Client: A tyrosine sits among charged residues and leucines on the helical face of this STAS/SEC14 domain-containing protein from Cytophagales. What does a binder need there?

The target sequence is: MSVAEIIDNAQKMEAKSFEALYSKLVAIRVQRQGIPLLNELESDLLKNINSEFDPEKLERLRYLDWKMEFGALTEIEEEESLELAETYETYSVQRLKNLSQLAALRQISLDDLIVQLDIGS

The starting 90-residue minibinder is: KKKKEKKERARRRLRKYKKRMRKQRPAVMERLRLLAASSGASSASEVKALRRAALKFLVRSRFEAGGPPDDDADIDEDEIDEFVEEFLAA

A model of the two together, with the target as the first chain:
């Protein structure tokens, strides 16, 4: 079917059918420009950003932080605390990389994105 | 009186996290440099703003992760901002 035939059919259409055709063509254009891919990338980034740190490790980190205030950690506990803190820092840096990438996709600063997500949560 | 004690403990906890981050400054700055390199930030101003936001996020995240189970004391935003500026200036 040629473009000329498509145009001729569109001009003959009932108004409701024409509006339906127009809506579908807009959707096809959006799809061809790759917006569905961008939505998928954004969804993946948000999923990663919302990924929780291991709850058991977090609970242990909190306990050791609390115990350390009183200066009572054993040598084994000190080593464990440092390891957990390092693991949490790695997790936080990974979140930060995902946040920076999402900010770039949304064409906003990292500061603005962090504010946006705090309002949402 | 209970609110004052809770706030003072939160300030002491934040000071501990700042101390640890200062001790790890070379590693932290390298992570910020890599983040800026991967971000596409192009100007010195953009890089500085990115590093500021990133460092503030790391400090806030660590503070919110730690603490007693029933402690939800608010972060002193001015103290975090001051630390970030000091840390980046050093």
């Amino acid at each position: 079917m040629s473009v000329a035939e498509i145009i001729d059919n569109a001009q003959k259409m009932e108004a409701k059918s024409f509006e339906a055709l127009y809506s579908k063509l807009v959707a096809i254009r959006v799809q061809r420009q790759g917006i569905p891919l961008l939505n998928e990338l954004e969804s993946d980034l948000l999923k990663n950003i919302n990924s929780e740190f291991d709850p058991e490790k977090l609970e242990r980190l909190r306990y050791l932080d609390w115990k350390m205030e009183f200066g009572a950690l054993t040598e084994i506990e000190e080593e464990e605390s440092l390891e957990l803190a390092e693991t949490y820092e790695t997790y936080s840096v990974q979140r930060l990389k995902n946040l920076s990438q999402l900010a770039a996709l949304r064409q906003i600063s990292l500061d603005d994105l962090i504010v946006q997500l705090d309002i949402g949560s | 009186k209970k609110k004052k004690e809770k706030k003072e403990r939160a300030r002491r906890r934040l000071r501990k996290y700042k101390k640890r981050m200062r001790k790890q400054r070379p590693a932290v700055m390298e992570r910020l440099r890599l983040l800026a390199a991967s971000s596409g930030a192009s100007s010195a101003s953009e890089v500085k703003a990115l590093r500021r936001a990133a460092l503030k996020f790391l400090v806030r995240s660590r503070f919110e992760a730690g603490g007693p189970p029933d402690d939800d004391a608010d972060i002193d935003e001015d103290e975090i901002d001051e630390f970030v500026e000091e840390f980046l200036a050093a």

Consultant: That tyrosine is target Y88, and the binder's second helix lies against it. Every structure and outcome here is a computed prediction, untested by experiment. Mutations are always in the binder, and each variant is compared with the parent, the best design up to that point.

Client: What does R31K+L35A+A65L do?

Consultant: Predicted binding is much weaker. In the first helix, K31 keeps a salt bridge to target E89 and adds E86, but A35 largely gives up the leucine's contact with target L96 and K97. In the second, L65 brings more bulk against target L58, L61 and Y88. Lost packing and crowding are both plausible causes.

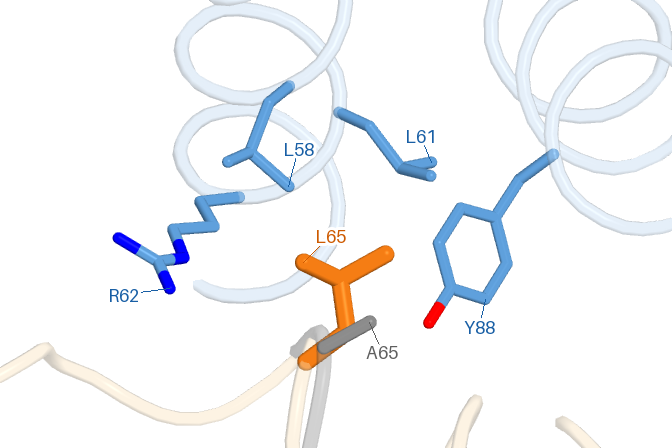
A65L near target L58, L61, R62 and Y88, with the old side chain gray, the new one orange and target residues blue. Only one of the repeated predictions is pictured each time, with dashes for its possible hydrogen bonds; a bond that most other predictions lack is treated as absent in the text.

Client: And Y17M+F57G+E64L?

Consultant: It is computed to be highly unfavorable, with no reliable placement of the binder. In the parent, Y17 hydrogen-bonds to target D65, and F57, on the second helix, lies against target R95, L96, L99 and I114. Methionine lacks the hydroxyl and glycine lacks the ring, while E64 has little contact to lose. The blame cannot be divided.

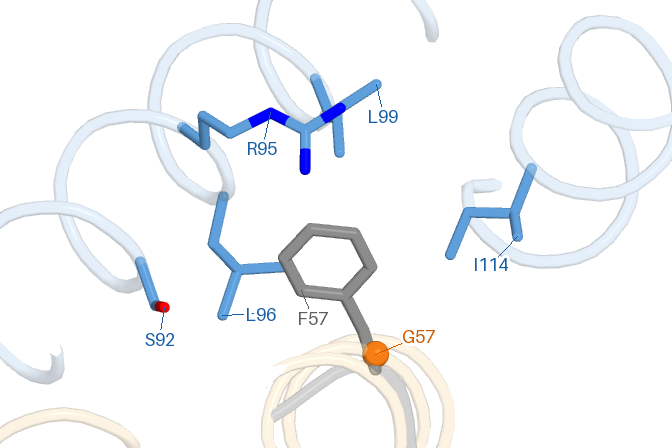
F57G, overlaid on the parent's pose, near target R95, L96, L99 and I114.

Client: What about F57D?

Consultant: Predicted binding is far weaker, and the binder's position is again uncertain. This isolates position 57: a short, charged side chain probably cannot replace a ring in that largely hydrophobic pocket.

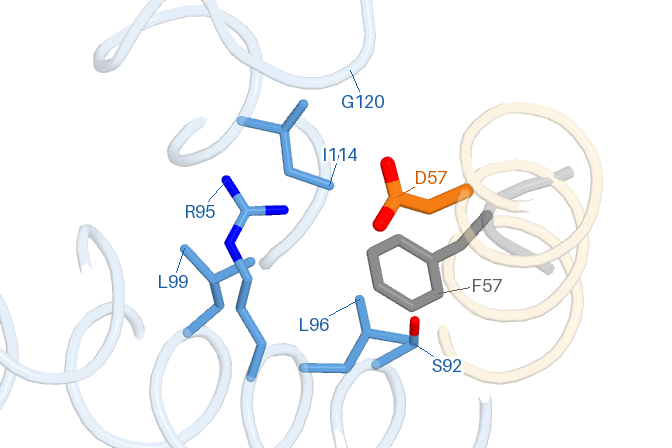
F57D near target R95, L96, L99 and I114.

Client: How does G67A fare?

Consultant: It is computed to be neutral. This loop position goes from grazing target R62 to forming a backbone hydrogen bond with it, without evident benefit.

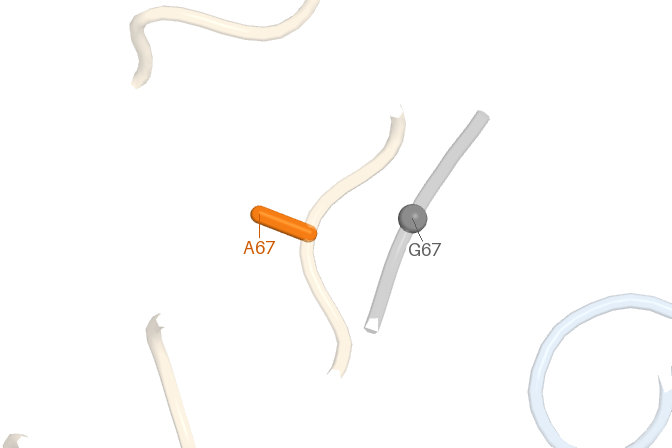
G67A, with no target residue near enough to draw.

Client: And R31M+L50A+F57I?

Consultant: The set is computed to be very unfavorable. M31 keeps contact with target V93 but loses the E89 salt bridge, and A50, on the second helix, scarcely reaches target L110. I57 meets target L96, L110 and I114 but leaves R95 and L99. Hydrophobicity alone may not suffice there, though the other mutations cloud that reading.

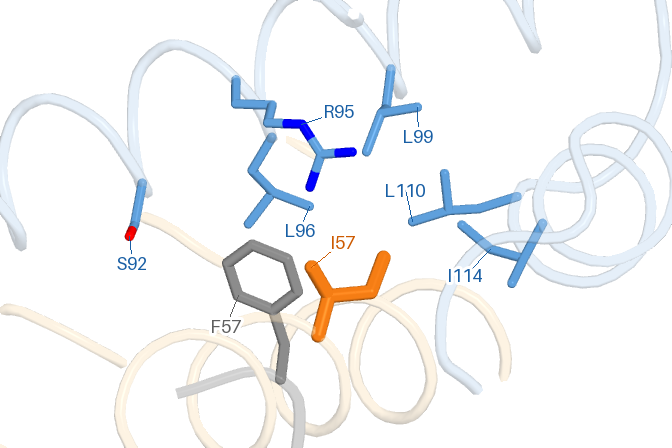
F57I near target R95, L96, L99, L110 and I114.

Client: What happens with R20I+F57N+E64Y?

Consultant: Predicted binding is weaker. Position 20, on the first helix, loses its salt bridge to target E89, and N57 retains only target L96 and I114. Y64 gains contact with target S121. The drop is smaller than with the other position 57 variants, but the accompanying mutations prevent a fair comparison of those side chains.

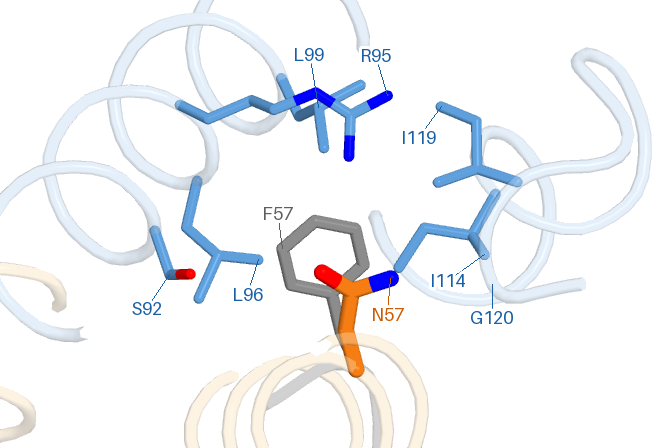
F57N near target R95, L96, L99 and I114.

Client: What does G67R do?

Consultant: It is computed to be favorable, and this variant becomes the parent. Like the glycine, the arginine only brushes target R62, so the contacts do not explain the gain.

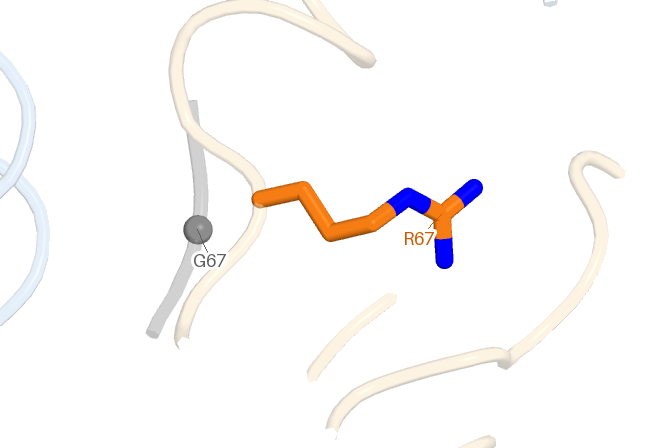
G67R, with no target residue near enough to draw.

Client: How about L35I+S38A+L50I?

Consultant: Predicted binding is stronger, and all three are carried forward alongside R67. I35 trades target K97 for V93, keeps L96 and adds a backbone hydrogen bond to S100. A38 rests against target K97 and Q101, where serine had no consistent partner, and binder S39 now meets target S100. I50 loosens its contact with target L110. The first helix may sit more snugly, but no single mutation can take the credit.

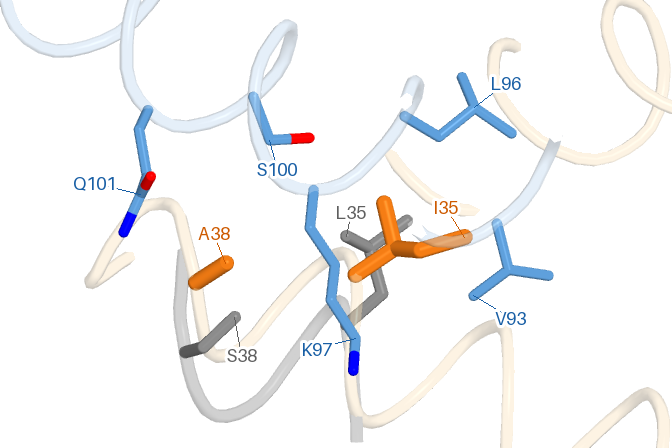
L35I and S38A near target V93, L96, K97, S100 and Q101.

Client: And R31D?

Consultant: Predicted binding is essentially unchanged. The parent's R31 forms salt bridges with target E86 and E89 and a hydrogen bond with T90, while aspartate keeps only the V93 contact. Those polar links seem dispensable, perhaps because water competes for them.

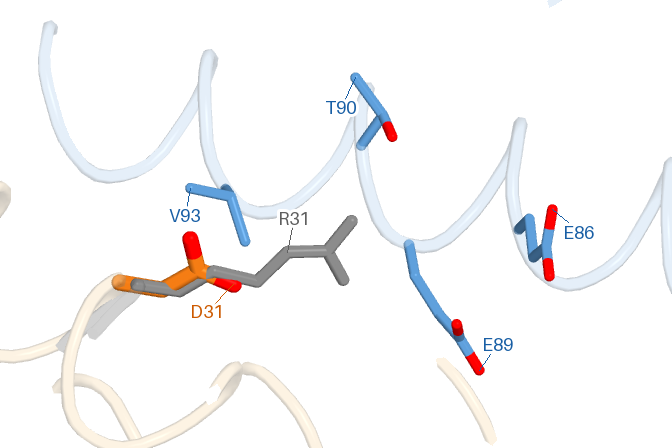
R31D near target E86, E89, T90 and V93.

Client: What comes of R9L?

Consultant: The computed effect is neutral. Early in the first helix, leucine keeps the contact with target F70 and adds E69, so either side chain appears to serve. Elsewhere, the link from binder I35 to target S100 drops out.

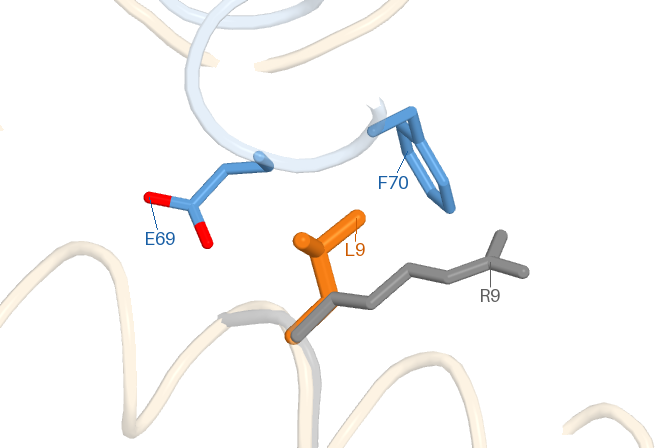
R9L near target E69 and F70.

Client: And R12H+L34E+S61Q?

Consultant: Predicted binding stays about level. On the first helix, H12 loses the salt bridge to target E69 while E34 gains one to target K97. On the second, Q61 keeps the hydrogen bonds to target Y88 and leans on it, but loses the bond to S92. Gains and losses may cancel, or each may be small.

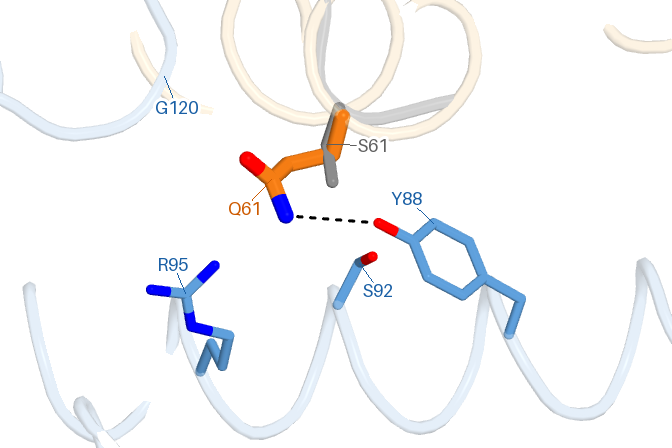
S61Q near target Y88, S92, R95 and G120.

Client: What about L34I?

Consultant: It is computed to be neutral. Isoleucine makes fuller contact with target K97 than leucine does, apparently too little to matter.

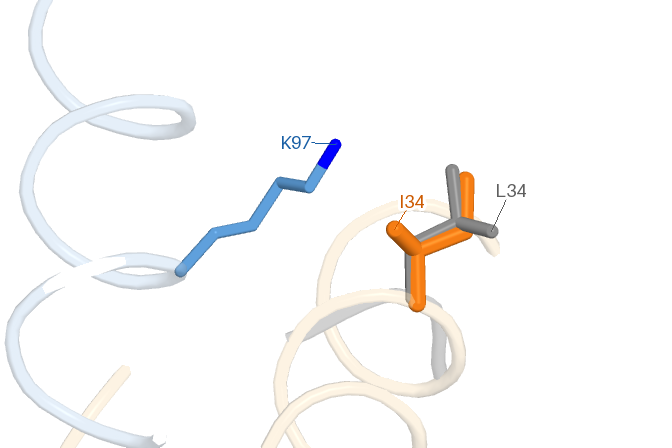
L34I near target K97.

Client: How does R60P fare?

Consultant: It is computed to be strongly unfavorable, leaving no dependable bound arrangement. R60 contacts target G120, but the likelier problem is the backbone. Proline lacks the amide hydrogen a helix needs, and could distort the stretch carrying binder F57 and S61.

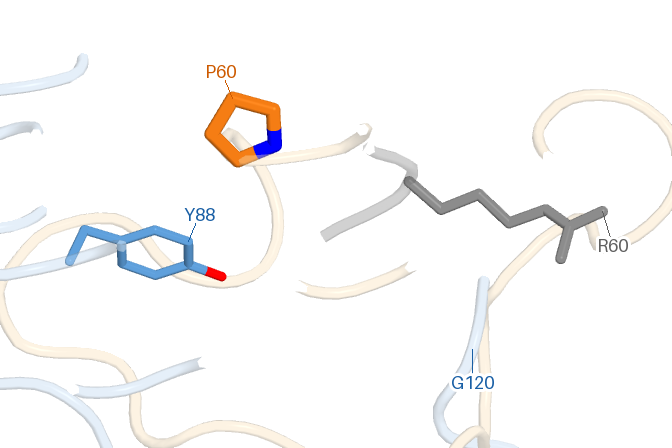
R60P, overlaid on the parent's pose, near target Y88 and G120.

Client: And L58M?

Consultant: Predicted binding hardly moves. This second-helix position keeps target L96 and exchanges S92 for E89. Methionine is hydrophobic and close to leucine in size, which probably lets it stand in.

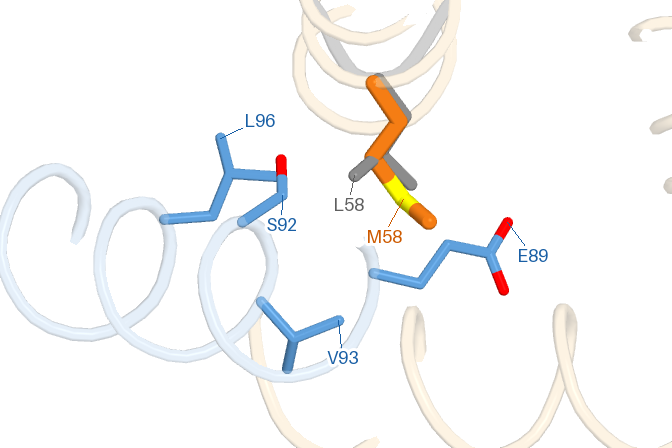
L58M near target E89, S92, V93 and L96.

Client: What does L34D do?

Consultant: Its computed effect is negligible. Aspartate, like leucine, only skims target K97, and forms no salt bridge. With isoleucine and glutamate also tolerated, position 34 looks peripheral.

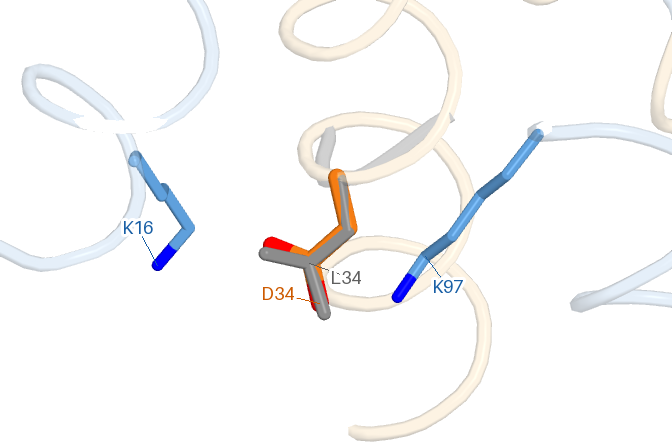
L34D near target K16 and K97, with the parent overlaid on the variant's pose.

Client: How about A54F?

Consultant: Predicted binding is much weaker. Both side chains meet target L96 from the second helix, but with the ring, binder I35 and S39 lose their contacts with target S100. The extra bulk probably wedges the first helix away from the target.

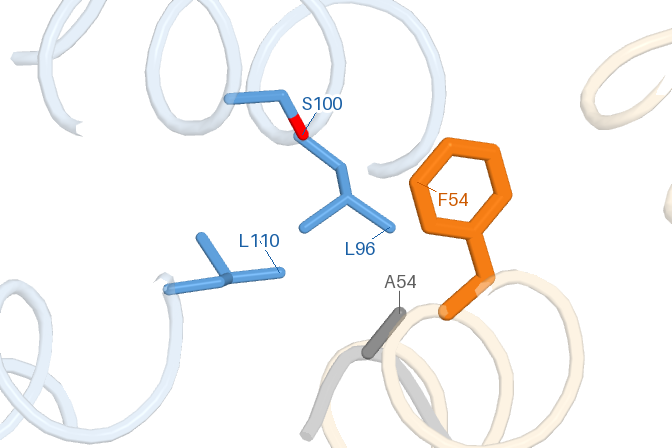
A54F near target L96, S100 and L110.

Client: And R31S?

Consultant: It is computed to be neutral. Serine keeps target V93 and loses the links to E86, E89 and T90. As with aspartate, this suggests position 31 does not need a positive charge.

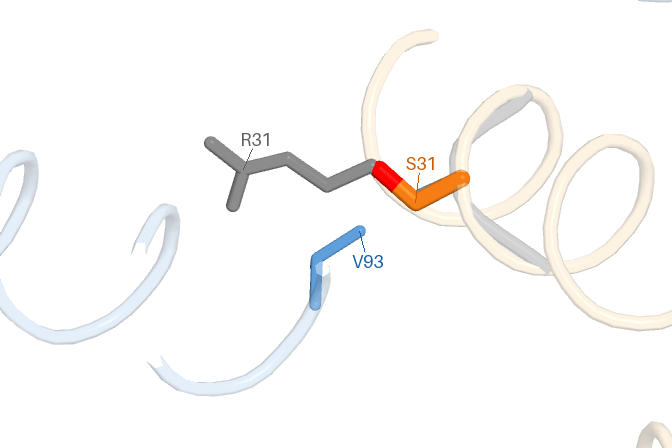
R31S near target V93, with the parent overlaid on the variant's pose.

Client: What happens with R31K+A54S+R67Q?

Consultant: Predicted binding is about the same. K31 preserves the salt bridges to target E86 and E89, S54 still meets target L96, and Q67 keeps the backbone hydrogen bond that R67 makes to target R62 in this parent. Serine's small size probably suits position 54. Tolerance of K31 here also points toward L35A or A65L as the trouble in the earlier combination.

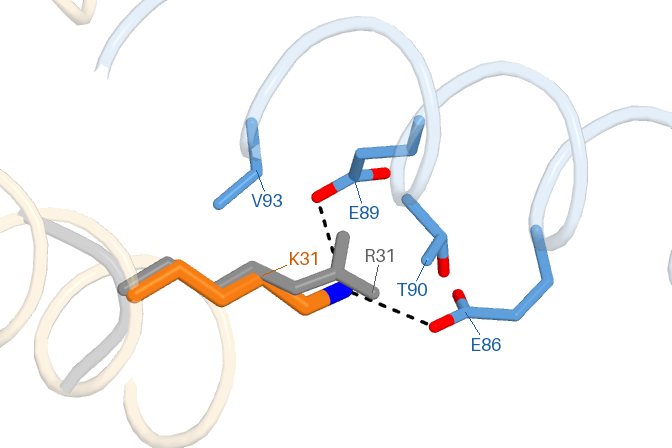
R31K near target E86, E89, T90 and V93.

Client: And A65H?

Consultant: It is computed to be very unfavorable. Histidine keeps alanine's contacts with target R62 and Y88, adds a hydrogen bond to Y88 and reaches target L58. However, binder R67 loses its backbone bond to target R62. Taken with the leucine variant, this suggests that bulk at position 65 disturbs a close fit despite adding contacts.

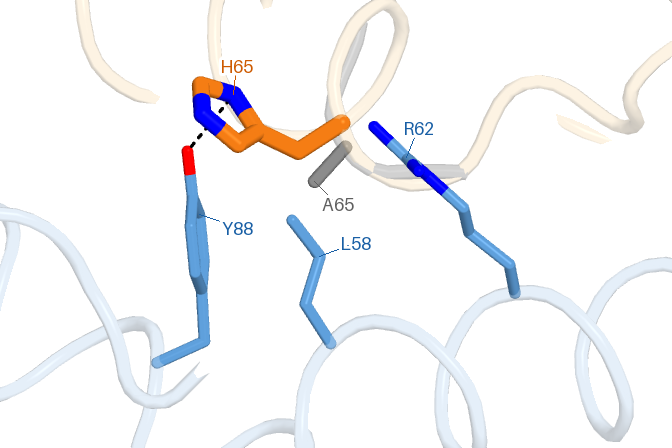
A65H near target L58, R62 and Y88.

Client: Which design comes out best overall?

Consultant: The one carrying L35I+S38A+L50I+G67R. Its predicted binding is much stronger than the starting design's, and its interface is modelled with confidence.

Its sequence is: KKKKEKKERARRRLRKYKKRMRKQRPAVMERLRLIAAASGASSASEVKAIRRAALKFLVRSRFEAGRPPDDDADIDEDEIDEFVEEFLAA

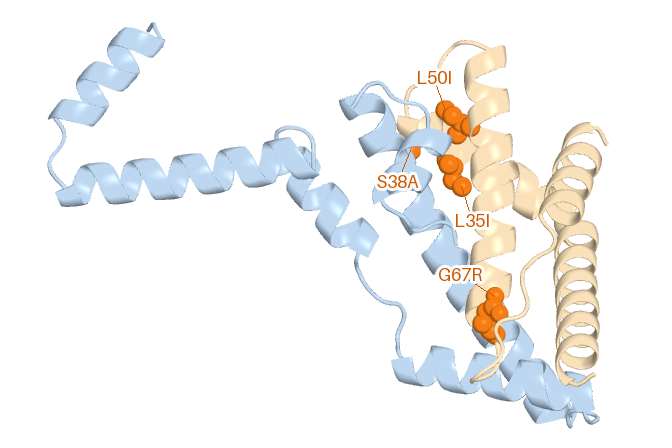
The final complex, with the target pale blue, the binder pale orange and side chains that differ from the start as orange spheres.

Client: So what does this target want from a binder?

Consultant: The predictions favor a hydrophobic center on the second helix. Binder F57 sits among target L96, L99, I114, I119 and G120, and every variant replacing it fares worse. Beside it, position 58 accepts leucine or methionine. Positions 54 and 65 favor small side chains, against target L96 and Y88 respectively, while serine or glutamine at 61 hydrogen-bonds to target Y88.

On the first helix, the predictions favor I35 and A38 along the target surface from V93 to Q101, with the caveat that they arrive together with I50. Arginine is favored over glycine at loop position 67 for unclear reasons, and glutamine is tolerated there in combination. Binder R12, K16, R20 and R31 face the target's glutamates, but positions 9, 31 and 34 accept varied chemistry, and individual salt bridges appear to count for little.

The predictions argue against shrinking or charging position 57, adding bulk at 54 or 65, and placing proline in the second helix at 60.